# Editing a minibinder against a UPF0033 domain-containing protein

The target was a UPF0033 domain-containing protein from Hyphomicrobiales.

Target sequence: MFGIIMNSHKIDVSGYNCPIPVLKIKKAVKTLKKGERLKIIATDPMIKIDLPTFCRESNCKLIYIKDTEESIFCEIQVL

Starting binder sequence: SSGGSDEDDRKLIIRLVGVTYLKAKPVIDKEGVDEDDVDAVAAAFKKVFPDAPLKSLKNHAKLLKENKKDIKAEAAAIAAAS

Folding the sequences together gives this model.
Amino acid sequence: MFGIIMNSHKIDVSGYNCPIPVLKIKKAVKTLKKGERLKIIATDPMIKIDLPTFCRESNCKLIYIKDTEESIFCEIQVL
Amino acid sequence: SSGGSDEDDRKLIIRLVGVTYLKAKPVIDKEGVDEDDVDAVAAAFKKVFPDAPLKSLKNHAKLLKENKKDIKAEAAAIAAAS
Repeated sequence: MFGIIMNSHKIDVSGYNCPIPVLKIKKAVKTLKKGERLKIIATDPMIKIDLPTFCRESNCKLIYIKDTEESIFCEIQVL
Repeated sequence: SSGGSDEDDRKLIIRLVGVTYLKAKPVIDKEGVDEDDVDAVAAAFKKVFPDAPLKSLKNHAKLLKENKKDIKAEAAAIAAAS
């Protein structure tokens, strides 16, 4: 599959504790256009509470939160 | 950091902790929790969010202590909008 190499909108906030992960996500979202998605890697489980609040405040759609053994993977979409 | 960006960050922090506080307020009131006692507040938060780690709930409790008037006002505003 040649010629389709897209910059992925990702942020890794692993190792940060609340409220830092959501503050960093806020800055990343400011560079995105309507409809664009941000993939998030986090380790502080408080993101499962703080990220829904951020999405509601910032007009973003929470696509998923997936908790794994080592990390929490999230995806949000700018509305 | 610089001016308006710092205030935007602070507003988000107040909102995040305001939501946590609002959800825990019934427990805090029922049990007479001292809102300046970070460990007691974090324990009250743990009862409402049992899956959240105590370390992170302590961070919210510390932020509540440091910003009590603004966070309580934010929680009241959230409740009024519901």

All structures and binding changes described here were computational predictions, and none was checked by experiment.

## A24S

The A24S variant scored about level with the starting design, which remained the current lead. Binder position 24, in helix 1, made no lasting contact with the target as either alanine or serine, so the added hydroxyl apparently had nothing to engage.

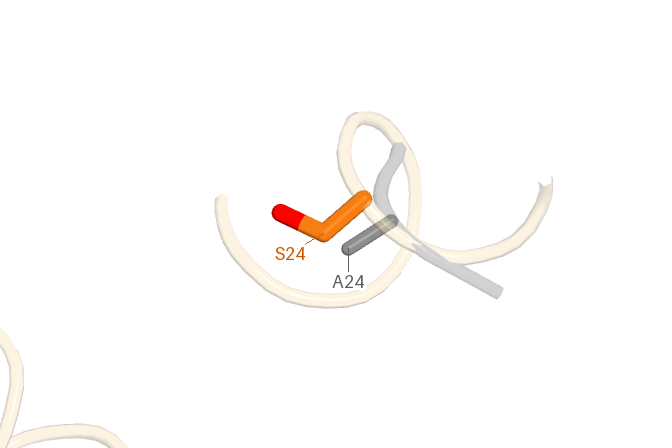
Binder edit A24S, with the old side chain gray and the new one orange; target residues, blue in close-ups, are too distant to appear here. Each close-up shows one of several predicted models, with close polar atoms joined by dashes; the description keeps to bonds found in a majority of the models.

## D9E/A52Y/L63Y

Together, D9E, A52Y and L63Y were computed to be unfavorable and were dropped. In binder helix 1, the longer E9 still touched target L23 but moved its salt bridge from target K26 to K27. Binder loop residue Y52 lay against target P45, M46 and I49, where alanine had made little contact, and Y63 in helix 3 met target P19 as leucine had. These contacts did not explain the decline.

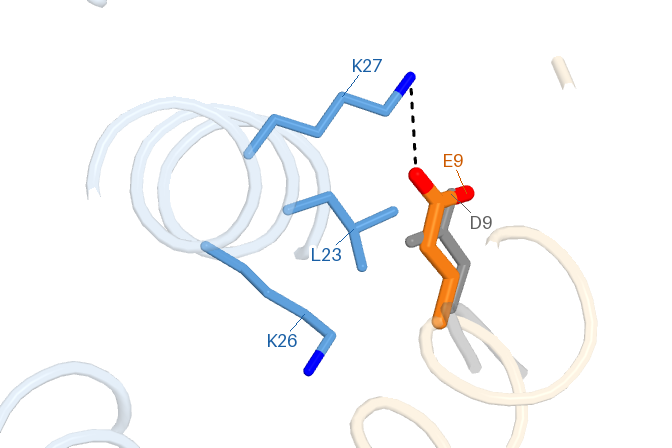
Binder edit D9E with target L23, K26 and K27.

## D8W/D9V/S56Y

With D8W, D9V and S56Y, the design was expected to be a far weaker binder, and the current lead stood. Binder D8 and D9 had formed salt bridges with target K30 and K26, while S56 in helix 3 had hydrogen-bonded to target D44. The variant could not be placed reliably on the target, so lost charge pairing and crowding by aromatic rings were only possible explanations.

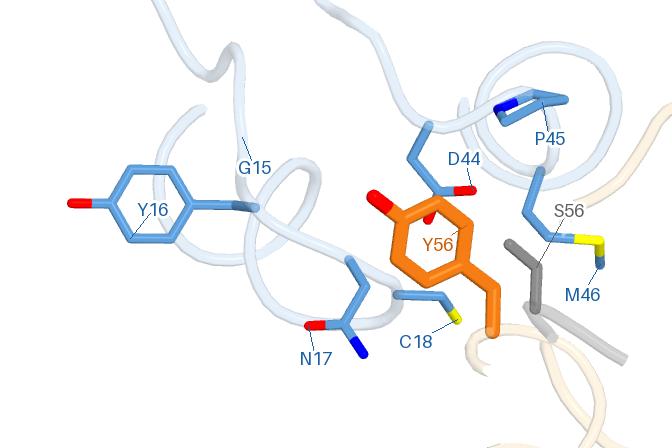
Binder edit S56Y with nearby target residues, including N17, C18, D44 and M46.

## R15K

R15K scored above the starting design and became the current lead. In binder helix 1, arginine had paired with target E57 but also sat near the positively charged target R56. Lysine kept the salt bridge and packed against E57 without that close approach, so relief of repulsion probably accounted for the gain.

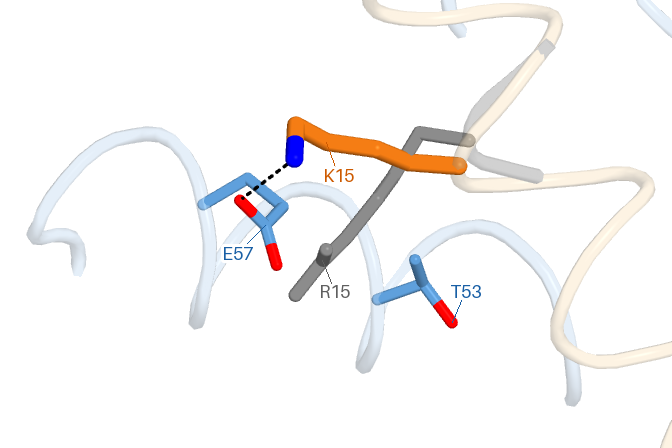
Binder edit R15K with target T53 and E57.

## D8E/L12K/N59H

The combination of D8E, L12K and N59H scored far below the current lead and was discarded. Binder D8 had only grazed the target, but L12 had rested against target V22, K26 and F54, and N59 in helix 3 had hydrogen-bonded to the backbone of target C18. No dependable model of the new complex emerged. Lysine plausibly suited a hydrophobic patch beside another lysine poorly, although no edit was isolated.

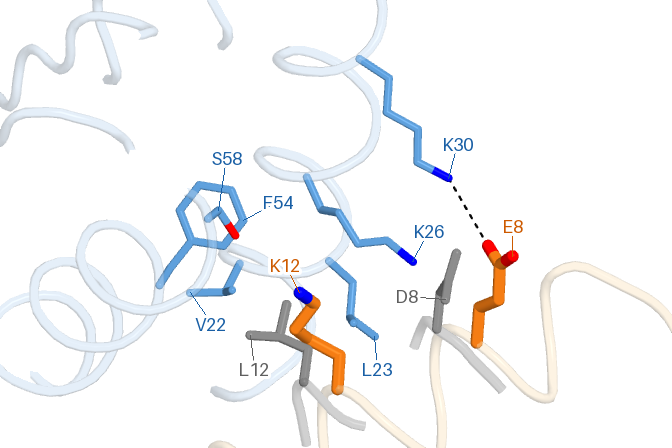
Binder edits L12K and D8E with target residues including V22, K26, K30 and F54.

## N59I

N59I alone was computed to be unfavorable, so asparagine stayed. Isoleucine still touched target C18, but its hydrocarbon side chain could not hydrogen-bond to that backbone. Binder S56 also lost contact with C18. Position 59 therefore seemed to need a polar group as well as a close fit.

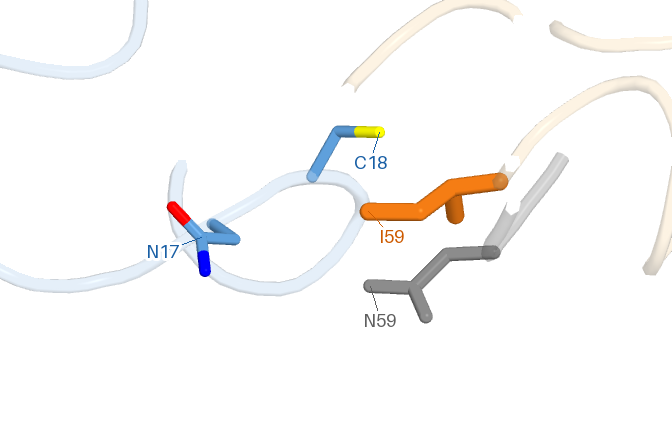
Binder edit N59I with target N17 and C18.

## E7D/V33T/H60Y

The variant carrying E7D, V33T and H60Y was expected to be a far stronger binder, and all three edits entered the current lead. Binder positions 7, in helix 1, and 33, in a loop, had no persistent target contact before or after. In helix 3, H60 had touched target C18 and M46 in the preceding lead. Y60 kept those contacts, added target P19 and D50, and hydrogen-bonded to D50.

Nearby, binder A52 gained contact with target M46 while binder T20 and L57 lost it, and binder S56 traded packing against target C18 for a hydrogen bond to target N17. Tyrosine's larger ring and longer reach were the likeliest source of the gain, though this variant did not separate the edits.

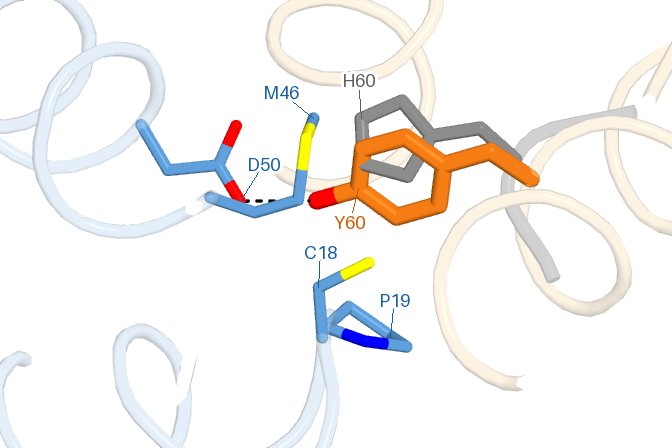
Binder edit H60Y with target C18, P19, M46 and D50.

## D51R

D51R was computed to be roughly neutral and was not kept. Both side chains at this binder loop position only brushed target P45, which probably explained why even a charge reversal mattered little.

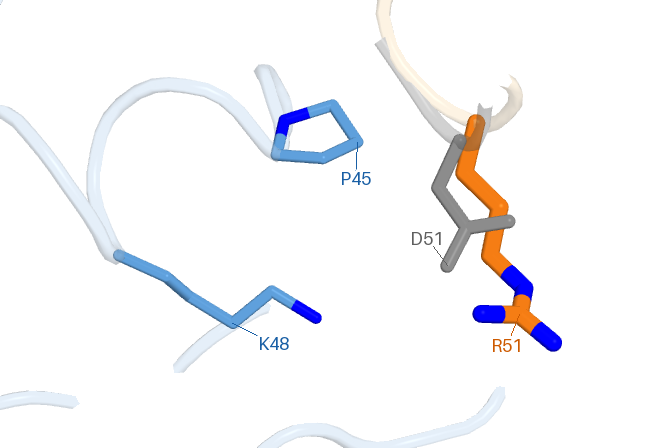
Binder edit D51R with target P45 and K48.

## D9V

On its own, D9V scored about the same as the current lead, which kept aspartate. Valine preserved the contact with target L23 but gave up the salt bridge to target K26. Binder D8 also lost its bridge to target K30, and binder I13 its contact with target P19. Those bridges thus appeared dispensable, perhaps because water competes for exposed charges. D9V alone evidently did not account for the large drop with D8W/D9V/S56Y.

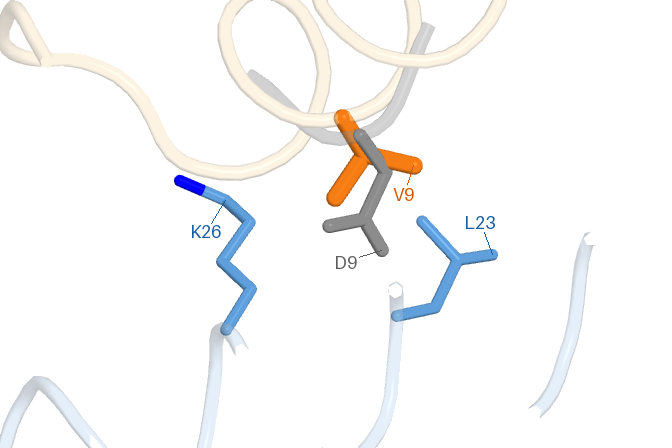
Binder edit D9V with target L23 and K26.

## K15Y/D51Y/K55N

Combining K15Y, D51Y and K55N was computed to be highly unfavorable, and none was retained. Binder Y15 lay against target T53 and E57 but lacked the charge for a salt bridge. Binder Y51 reached target K48 and I49, while N55 in helix 3 lost lysine's contact with target N17. Among other shifts, binder S56 lost its hydrogen bond to N17. The added packing apparently could not replace these interactions, though each edit's share was unknown.

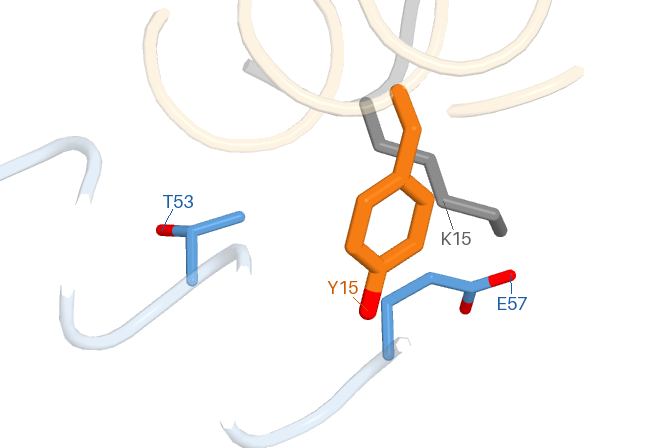
Binder edit K15Y with target T53 and E57.

## V19E/K23L/D51A

With V19E, K23L and D51A, predicted binding was essentially unchanged, and so the current lead stood. In binder helix 1, E19 exchanged valine's contact with target T53 for a salt bridge to target R56, and binder L23 settled against target I49, which lysine had scarcely reached. Binder position 51 still only skimmed target P45. Gains and losses may have cancelled, or each may have been small.

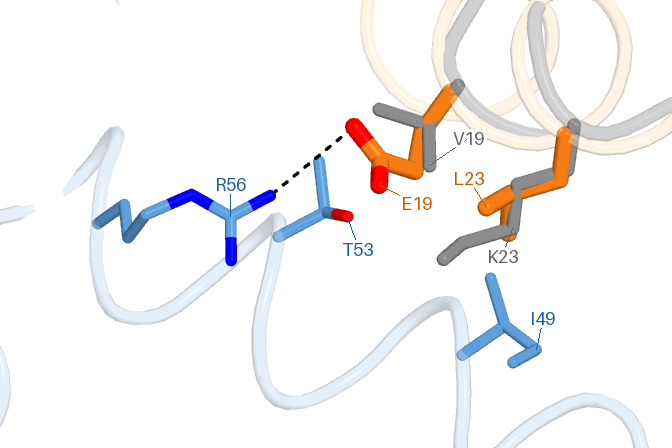
Binder edits V19E and K23L with target I49, T53 and R56.

## Y60H

The reversion Y60H scored far below the current lead, so tyrosine stayed. Histidine touched only target C18, giving up target P19, M46 and the hydrogen bond to target D50, although binder S56 regained contact with C18. Because E7D and V33T were still present, this variant isolated position 60 and supported tyrosine as the main source of the earlier gain.

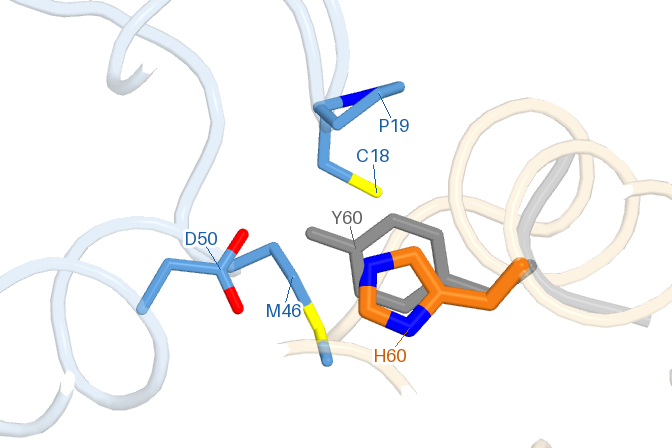
Binder edit Y60H with target C18, P19, M46 and D50.

## P53L

P53L scored on a par with the current lead and was not adopted. In the binder loop, proline had touched target D44 and P45, whereas leucine touched only P45. Neither the rigid ring nor its contact with D44 seemed essential.

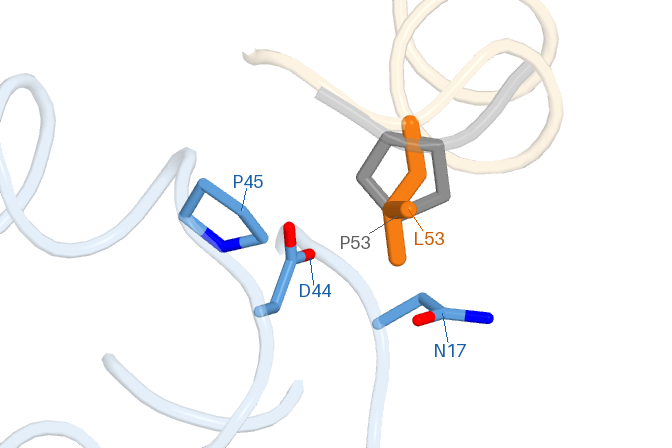
Binder edit P53L with target N17, D44 and P45.

## D9S/I13M/L63Q

The D9S/I13M/L63Q variant was expected to be a weaker binder and was set aside. The short binder S9 hardly reached target L23 and K26. Binder M13, in helix 1, kept isoleucine's contact with target P19 but lost target L23, and the polar binder Q63 no longer held against P19. Since D9V had tolerated losing the salt bridge, reduced hydrophobic cover of P19 and L23 was the more likely cause.

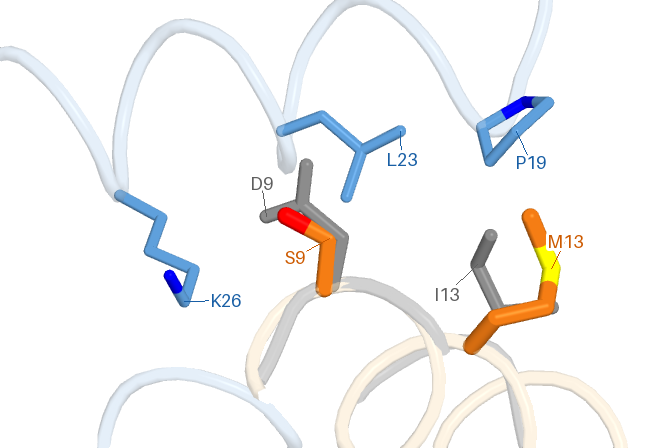
Binder edits D9S and I13M with target P19, L23 and K26.

## S56V

The single edit S56V was computed to be strongly unfavorable, and serine was retained. Its hydroxyl had hydrogen-bonded to target N17 and D44. Valine pressed against both, and against target C18, without forming either bond. Binder K55 also lost contact with N17, while binder L57 regained target M46. A branched nonpolar group probably left these polar target side chains without partners.

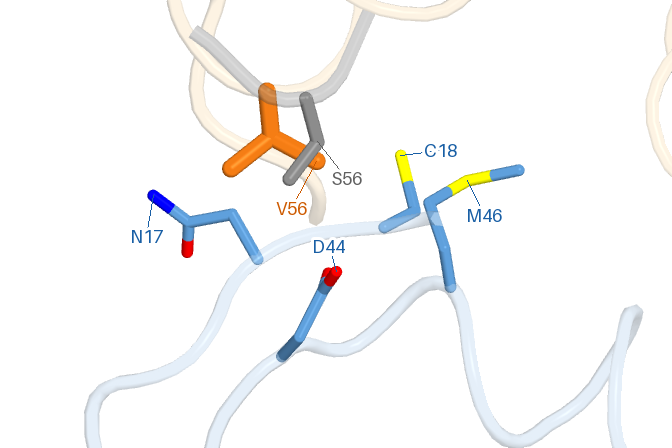
Binder edit S56V with target N17, C18, D44 and M46.

## K15Y/K55Y/S56L

Made together, K15Y, K55Y and S56L scored far below the current lead and were not carried forward. Binder Y15 again lacked the salt bridge to target E57, and Y55 made only glancing contact with target N17. Binder L56 touched target N17, C18, P45 and M46 but formed neither of serine's hydrogen bonds. The result agreed with S56V, although it could not be assigned to one edit.

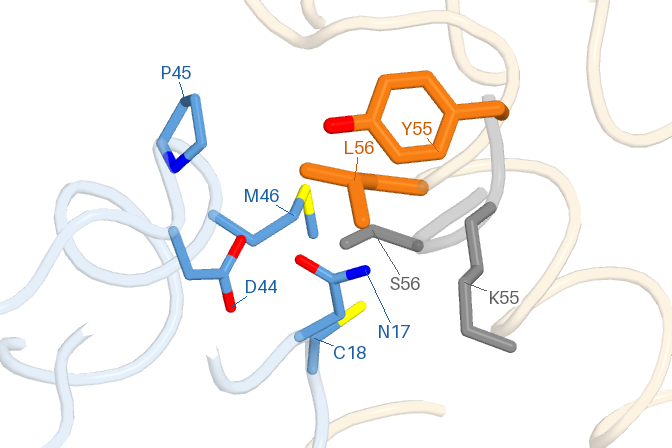
Binder edits S56L and K55Y with target N17, C18, D44, P45 and M46.

## The final design and what the target wanted

The best design carried E7D/R15K/V33T/H60Y. It was expected to be a far stronger binder than the start, and its interface was modelled with confidence.

Final binder sequence: SSGGSDDDDRKLIIKLVGVTYLKAKPVIDKEGTDEDDVDAVAAAFKKVFPDAPLKSLKNYAKLLKENKKDIKAEAAAIAAAS

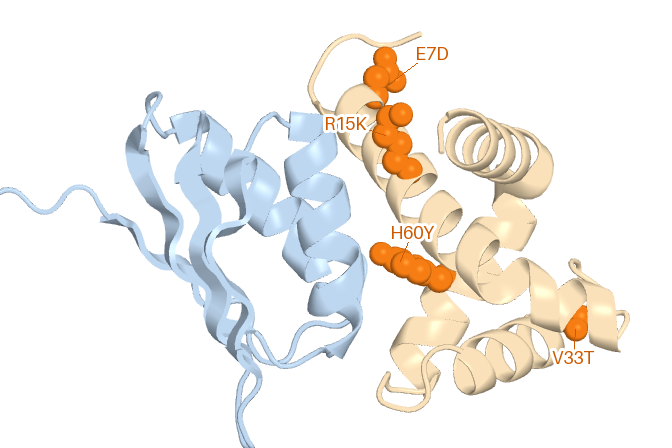
The final complex, with the target pale blue, the binder pale orange and the side chains that differ from the start as orange spheres.

The predictions favored well-matched hydrogen bonds from binder helix 3. Tyrosine at position 60 covered target C18, P19 and M46 while bonding to target D50. A small hydroxyl side chain at binder position 56 engaged target N17 and D44, and asparagine at 59 engaged the backbone of target C18. In binder helix 1, lysine was preferred at position 15, where it paired with target E57 and stayed clear of target R56.

Hydrophobic side chains at binder positions 12, 13 and 63, facing target F54, L23 and P19, also appeared favored, though that evidence came from combined edits. Binder L16 and F49 supplied further packing but were never varied, while binder positions 9, 24, 51 and 53 each tolerated a substitution.

The predictions disfavored histidine at binder position 60, nonpolar replacements at 56 and 59, and combinations that put a charge at 12 or removed it from 15. Extra packing did not make up for losing the hydrogen bonds around target N17, C18 and D44.